Scientist: The target is competence protein ComEA from Actinokineospora.

Target sequence: MVVAVVTGFVALSDSPVKEVPPDLAAATVDQPSASPSVAPEVVVDVVGKVASPGIRSLPDGSRVVDALRASGGALPGADLSALNLARRLGDGEQIHVGVPAPAVDGQAERPGALVNLNSASLAQLDTLPGVGSVTAQRILDWRTRHGRFTKVDQLHEIEGIGPARFTTLRDLVTVR

Starting minibinder: DNEYYRLFLNFARIMIIRMIRERAPEREIEIYNQALQRVRREYERDPRRFRSGSDLWRAFYRHVRELRRAQ

Structure prediction before any mutation:
């Protein structure tokens, strides 16, 4: 009845405002400087039947049971028989709770996981965060004009890639 | 096999790891984690709704904005 009017007007507006990713990297993040810069930590990704799945850091030396606890615990009916709860966590590890682990290695970064600017297709470039089809085409045009990228820093020459966006992209791309 | 989805997951993971290592606010890290899980669920329910990496990122940032407002 009247309740349908409250928030629906704004949400029913099929506004294109959501087509452009929010400018996270361009805004000055109000982030306090961390005093203890380097505590030994491991970063793990917990997926599957847990209350709060996701990527988080834990102290170095933490075990699978600690990651499970940090994720809010296993959901009812989760099959934990495949987990060694006492095992120490590896940095970058993905932990599958209540689902079969893929028959694959850990989730460590691999060279093939980055976009090679010199061989990337338009579709691969379009998958970079903050790089839509227009900017992706500009990257291809630059590559055609100059032959190849020799440094990632050359992304600064692409219209639409400012300093903040470059900071985001530098960890996602490579040149060969 | 959806290469766009695999690339998206890898890039989102790298972004969140970077946020953690750079000491982004814990609240923001949790918002990004939740947004990623929402996109994973949407993809698993209906992969054909996502035809490009841009579609996945659009959904991801929509969830980030929604989660920020819900605070």
């Amino acid at each position: 009845m009247v309740v349908a009017v409250v928030t629906g007007f704004v949400a029913l507006s099929d506004s294109p405002v959501k087509e452009v990713p929010p400018d996270l990297a361009a805004a000055t993040v109000d982030q306090p400087s961390a005093s203890p810069s380097v505590a030994p930590e491991v970063v793990v990704d917990v997926v599957g039947k847990v209350a709060s799945p996701g990527i988080r850091s834990l102290p170095d030396g933490s075990r699978v049971v600690d990651a499970l606890r940090a994720s809010g615990g296993a959901l009812p009916g989760a099959d934990l028989s495949a987990l060694n709860l006492a095992r120490r966590l590896g940095d970058g590890e993905q932990i599958h709770v209540g689902v079969p682990a893929p028959a694959v290695d850990g989730q460590a970064e691999r060279p093939g996981a980055l976009v090679n600017l010199n061989s990337a297709s338009l579709a691969q470039l379009d998958t970079l965060p903050g790089v839509g089809s227009v900017t992706a085409q500009r990257i291809l045009d630059w590559r055609t004009r100059h032959g190849r990228f020799t440094k990632v820093d050359q992304l600064h020459e692409i219209e639409g890639i400012g300093p903040a966006r470059f900071t985001t992209l530098r960890d996602l791309v490579t040149v060969r | 096999d959806n290469e766009y989805y695999r690339l998206f997951l890898n890039f989102a993971r790298i972004m969140i790891i970077r946020m953690i290592r750079e000491r982004a606010p814990e609240r923001e890290i949790e918002i990004y984690n939740q947004a990623l899980q929402r996109v994973r669920r949407e993809y698993e329910r209906d992969p054909r709704r996502f035809r490009s990496g841009s579609d996945l990122w659009r959904a991801f940032y929509r969830h980030v904005r929604e989660l920020r407002r819900a605070q």

Colleague: The structures, and every verdict on whether a mutation strengthens, weakens or maintains binding, are computed rather than measured.

Scientist: The first trial changes the binder's R to Q at position 23 and Y to M at position 32. R23, in a loop, grazes target residues P36 to A39, while Y32, in helix 2, has no stable target contact. What happens?

Colleague: The pair is predicted to be neutral, so the starting design remains the incumbent. The pose shifts, but neither new residue engages the target, suggesting little was lost or gained.

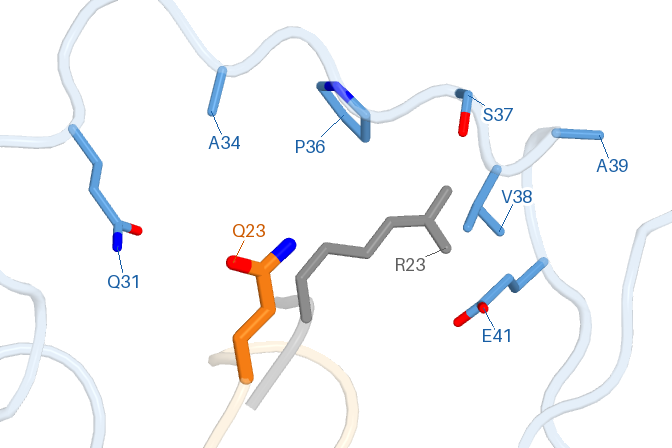
R to Q at binder position 23, with the old side chain in gray, the new in orange and target residues, including P36 to A39, in blue. Each close-up shows one of several predicted models, with close polar atoms joined by dashes; a bond that most other predictions lack is treated as absent in the text.

Scientist: What about replacing that same loosely touching arginine alone, R to I at position 23?

Colleague: The calculation has no real preference, and the incumbent stays. I23 finds no lasting partner. Binder R18 gains packing against target D171 while hydrogen bonds disappear elsewhere, apparently at little net cost.

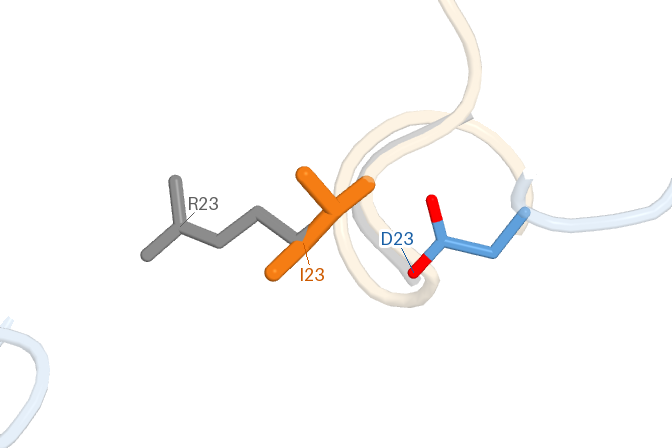
R to I at position 23 near target D23, with the old binder overlaid on the new pose.

Scientist: Next come Y to H at position 32 and R to K at position 40, both in helix 2. Only R40 had a partner, forming a salt bridge with target D45.

Colleague: Predicted binding is about the same, so neither is kept. The pose shifts, neither new residue holds the target, and binder F11 meets target P129. The salt bridge seems dispensable here.

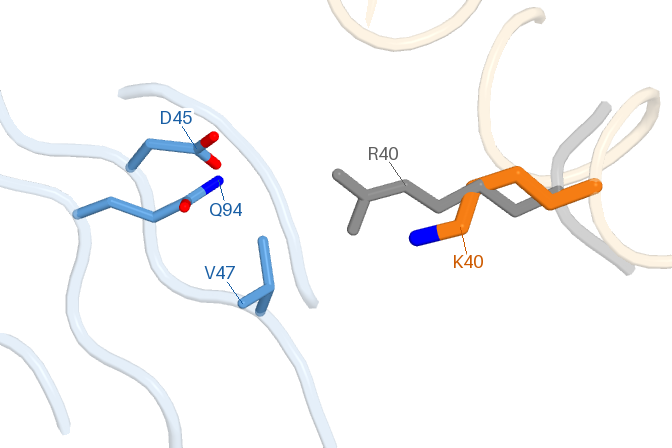
R to K at position 40, with target D45, V47 and Q94.

Scientist: Binder L7, in helix 1, rests against target T127. How does L to F at position 7 fare?

Colleague: It is predicted to diminish binding and is dropped. The binder can no longer be placed reliably, so there are no trustworthy contacts to explain why.

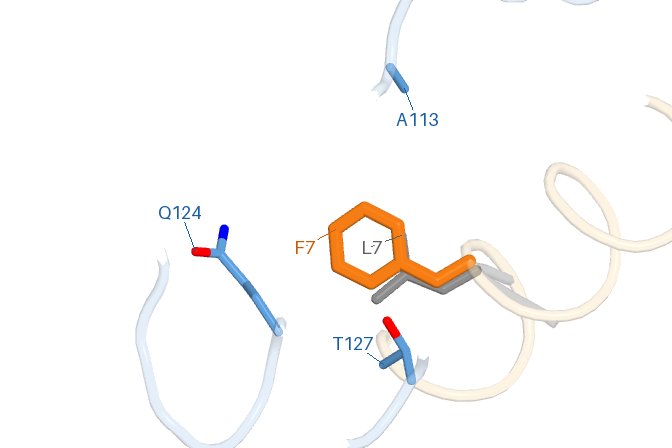
L to F at position 7, with target A113, Q124 and T127.

Scientist: And Y to W at position 32, where the tyrosine makes no lasting contact?

Colleague: The modelled interface improves, making this the incumbent. W32 has no steady contact either, so contacts don't explain the gain. The larger ring might help support the binder's own helices, but that is conjecture.

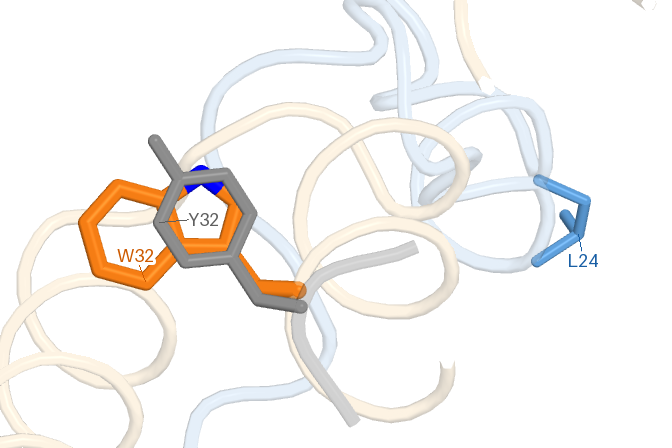
Y to W at position 32, with target L24.

Scientist: Binder G53, in helix 3, brushes target D126 and T127. What does G to N at position 53 do?

Colleague: It is strongly disfavored by the calculation, and glycine stays. No dependable pose emerges. Possibly the helix approaches the target too closely here to leave room for asparagine's side chain.

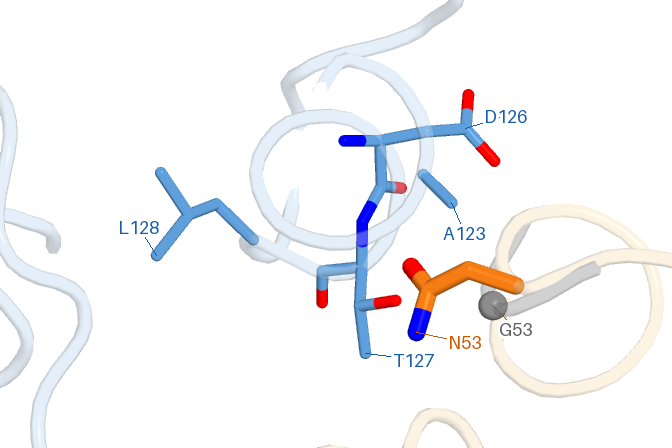
G to N at position 53, overlaid on the earlier pose, with target A123, D126, T127 and L128.

Scientist: This trial combines R to E at position 6, N to R at position 33 and S to T at position 54. R6, in helix 1, had no regular partner. N33, in helix 2, lay against target G54 and I55, hydrogen bonding to the latter's backbone. S54, in helix 3, hydrogen bonded to target D126.

Colleague: Together they are predicted to be deleterious, and none is kept. E6 skims target R110, and T54 preserves the bonds to D126. R33 bonds to target S57 instead of its old partners, and binder I20 loses target R56. Losing the short asparagine's hold on the backbone is a plausible cause, though the trial doesn't isolate it.

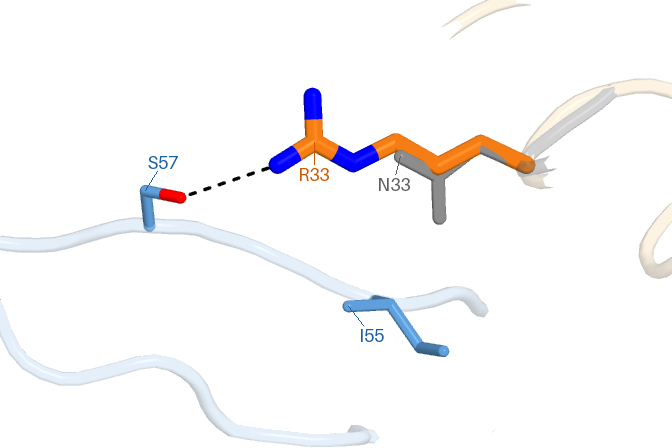
N to R at position 33, with target I55 and S57 and the old binder overlaid on the new pose.

Scientist: Binder F11, in helix 1, nestles against target V115, T127, L128 and L172. What comes of F to N at position 11?

Colleague: It is predicted to boost binding and joins the incumbent. N11 hydrogen bonds to both the backbone and side chain of target T127. Binder S52 and the G53 backbone gain bonds to target D126, and binder I14 reaches target G112, although binder R13 and S54 lose bonds to the target backbone. A smaller polar residue may let this region settle more closely, outweighing the lost hydrophobic contact.

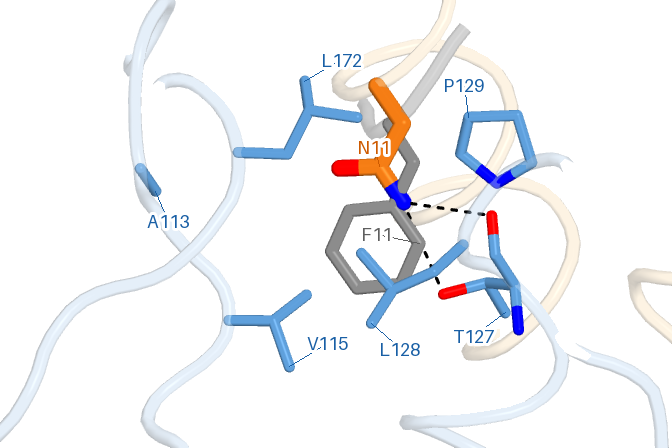
F to N at position 11, with target residues including V115, T127, L128 and L172.

Scientist: Now take N to W at position 10 and N to W at position 11. N10 hydrogen bonded to the target backbone at G112 and A113, and N11 to target T127.

Colleague: The modelled interface deteriorates sharply, so both asparagines stay. The binder's placement becomes uncertain. Bulky indoles probably crowd the site and cannot reproduce the amide hydrogen bonds, but either mutation could be responsible.

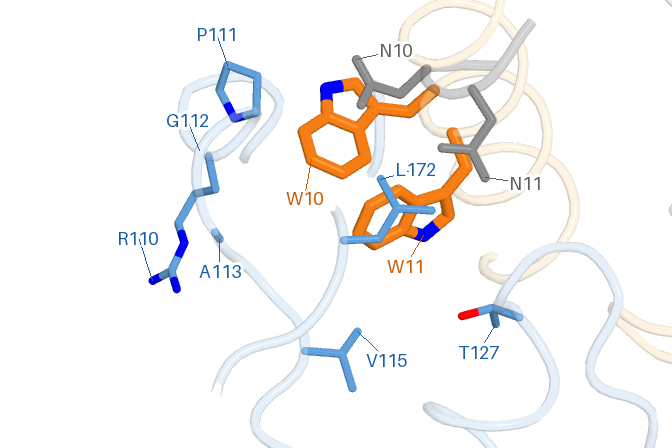
N to W at positions 10 and 11, with target residues including G112, A113 and T127.

Scientist: How about L to Y at position 7 with I to V at position 20, both in helix 1? L7 touched target Q124 and T127, and I20 touched target V43, I55 and R56.

Colleague: The calculation favors the pair, and both are carried forward. Each keeps the old partners, with Y7 adding target A123 and V20 adding target S57. Binder E3 and Y4 also settle against A123, and Y4 against target D126, while some hydrogen bonds vanish. Broader packing may explain the gain, though neither mutation can claim it alone. Given phenylalanine's result in an earlier background, we cannot say position 7 simply prefers aromatic rings.

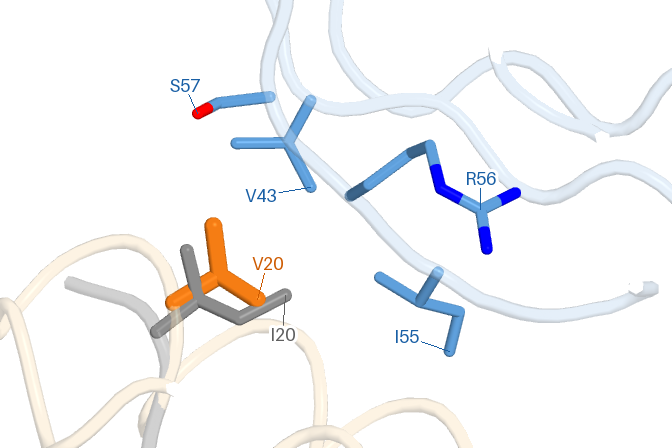
I to V at position 20, with target V43, I55, R56 and S57.

Scientist: Binder W32 still has no stable contact with the target. What follows from W to Y at position 32?

Colleague: The reversal is predicted to diminish binding greatly, so tryptophan stays. Y32 also lacks a partner. Despite some gains at target T127, binder N11 loses target L172, and binder M15 loses target P129 and T168. This suggests that tryptophan acts indirectly, perhaps by positioning helix 1.

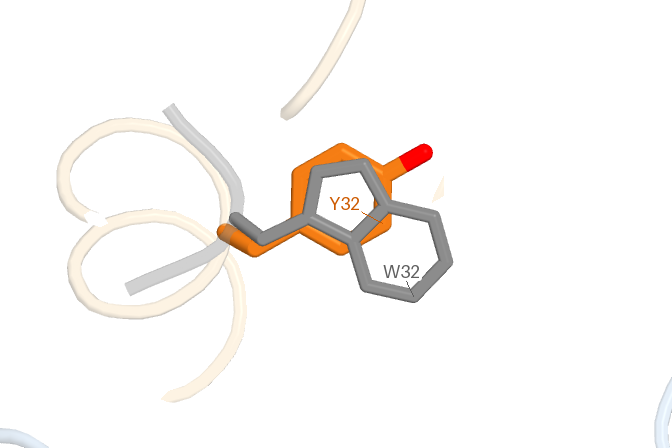
W to Y at position 32, with no target residue near enough to be drawn.

Scientist: Binder Q37, in helix 2, leans on target P53. What about Q to N at position 37?

Colleague: The modelled interface is about as good as before, and Q37 is retained. N37 still touches P53 and adds a hydrogen bond to its backbone, while binder N11 loses target L172. Either amide seems to fit.

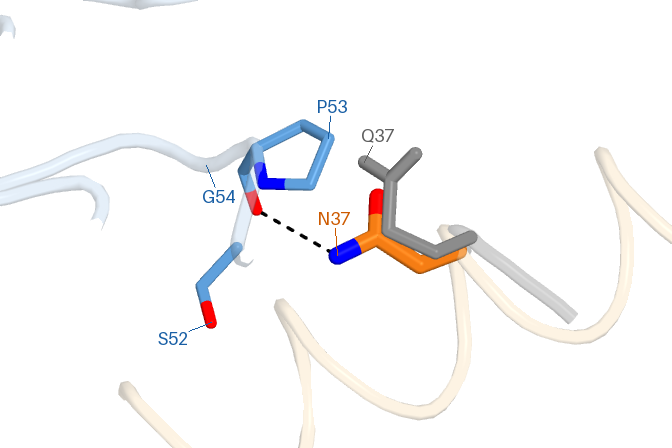
Q to N at position 37, with target S52, P53 and G54.

Scientist: Then there is R to T at position 13, in helix 1. R13 lay against target D45 and I55, with a salt bridge to D45 and a hydrogen bond to the target's G92 backbone.

Colleague: That is disfavored by the calculation, so the incumbent stands. T13 only just reaches D45 and I55. The pose shifts, binder I17 and V20 lose packing around target I55, and binder E22 nears the like-charged target D171. Binder R40 takes over the bridge to D45, apparently without replacing what R13's length and charge supply together.

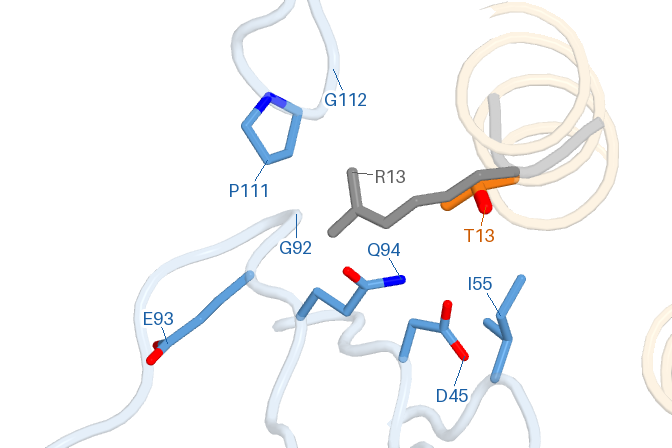
R to T at position 13, with target residues including D45, I55 and G92.

Scientist: Consider R to I at position 18, E to R at position 22 and R to K at position 40. In helix 1, R18 touched target D171 and formed a salt bridge with it, while E22 had no steady partner. R40 grazed target D45, V47 and Q94.

Colleague: The combination is predicted to be beneficial and becomes the incumbent. In a shifted pose, I18 sits against target L24 and D171, R22 supplies the bridge to D171, and K40 brushes target V47. Binder R6 reaches target V104, and binder E30 pairs with target R56. Moving the positive charge one helical turn may preserve the bridge while freeing position 18 for hydrophobic packing, but the individual contributions are unresolved.

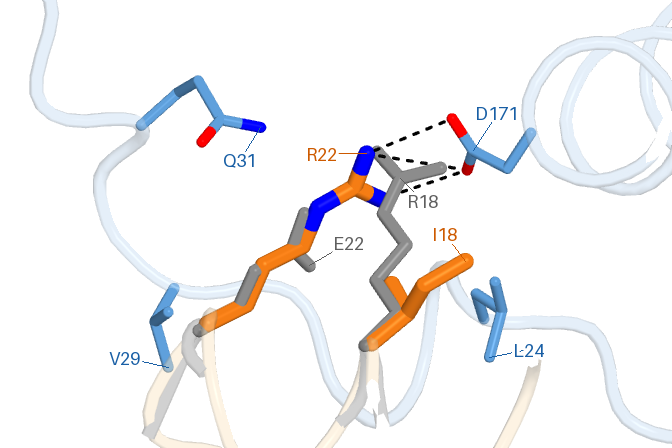
R to I at position 18 and E to R at position 22, with target L24, V29, Q31 and D171 and the old binder overlaid on the new pose.

Scientist: Binder W57, in helix 3, lies on target P129 and hydrogen bonds to the target's T127 backbone. What is the effect of W to D at position 57?

Colleague: It is predicted to be highly deleterious, and tryptophan is kept. No reliable pose remains. Aspartate offers neither a ring to cover proline nor a side-chain hydrogen bond donor, which probably accounts for the loss.

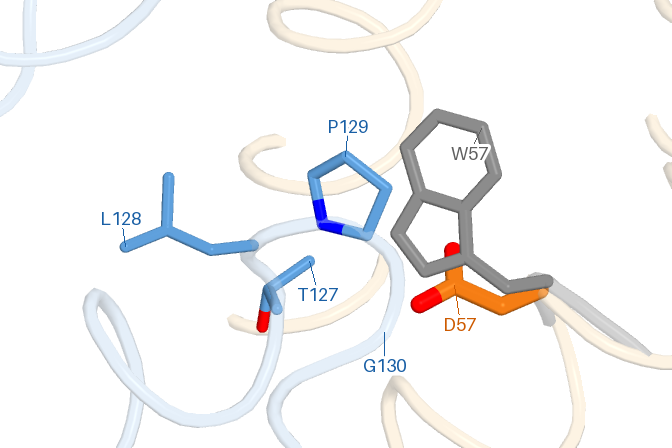
W to D at position 57, overlaid on the earlier pose, with target T127 to G130.

Scientist: Which design is best overall?

Colleague: The one carrying Y7, N11, I18, V20, R22, W32 and K40. The calculation strongly favors it over the start, and its interface is predicted with confidence.

Final sequence: DNEYYRYFLNNARIMIIIMVRRRAPEREIEIWNQALQRVKREYERDPRRFRSGSDLWRAFYRHVRELRRAQ

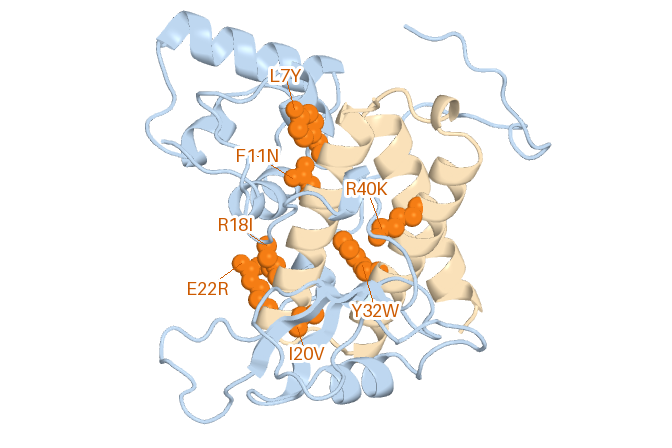
The final complex, with the target in pale blue, the binder in pale orange and side chains that differ from the start as orange spheres.

Scientist: So what does this target want from a binder?

Colleague: The predictions favor a helix 1 that spreads hydrophobic side chains across the target. Binder I16, I17 and V20 cover the patch around target V43 and I55, binder I14, M15 and I18 cover the region around target L24 and L172, and binder Y7 lies along target A123, Q124 and T127.

They also favor small amides at binder positions 10, 11 and 33, bonding to the target backbone at A113, T127 and I55 respectively. Charges are complementary, with binder R13, R22, R23 and E30 meeting target D45, D171, E41 and R56. Glycine suits position 53 beside target D126, and tryptophan suits both position 57, over target P129, and position 32, despite its lack of steady contact.

The calculation disfavors paired tryptophans at 10 and 11, shortening R13 to threonine, asparagine at 53, aspartate at 57, a return to tyrosine at 32 and, at least in the starting background, phenylalanine at 7.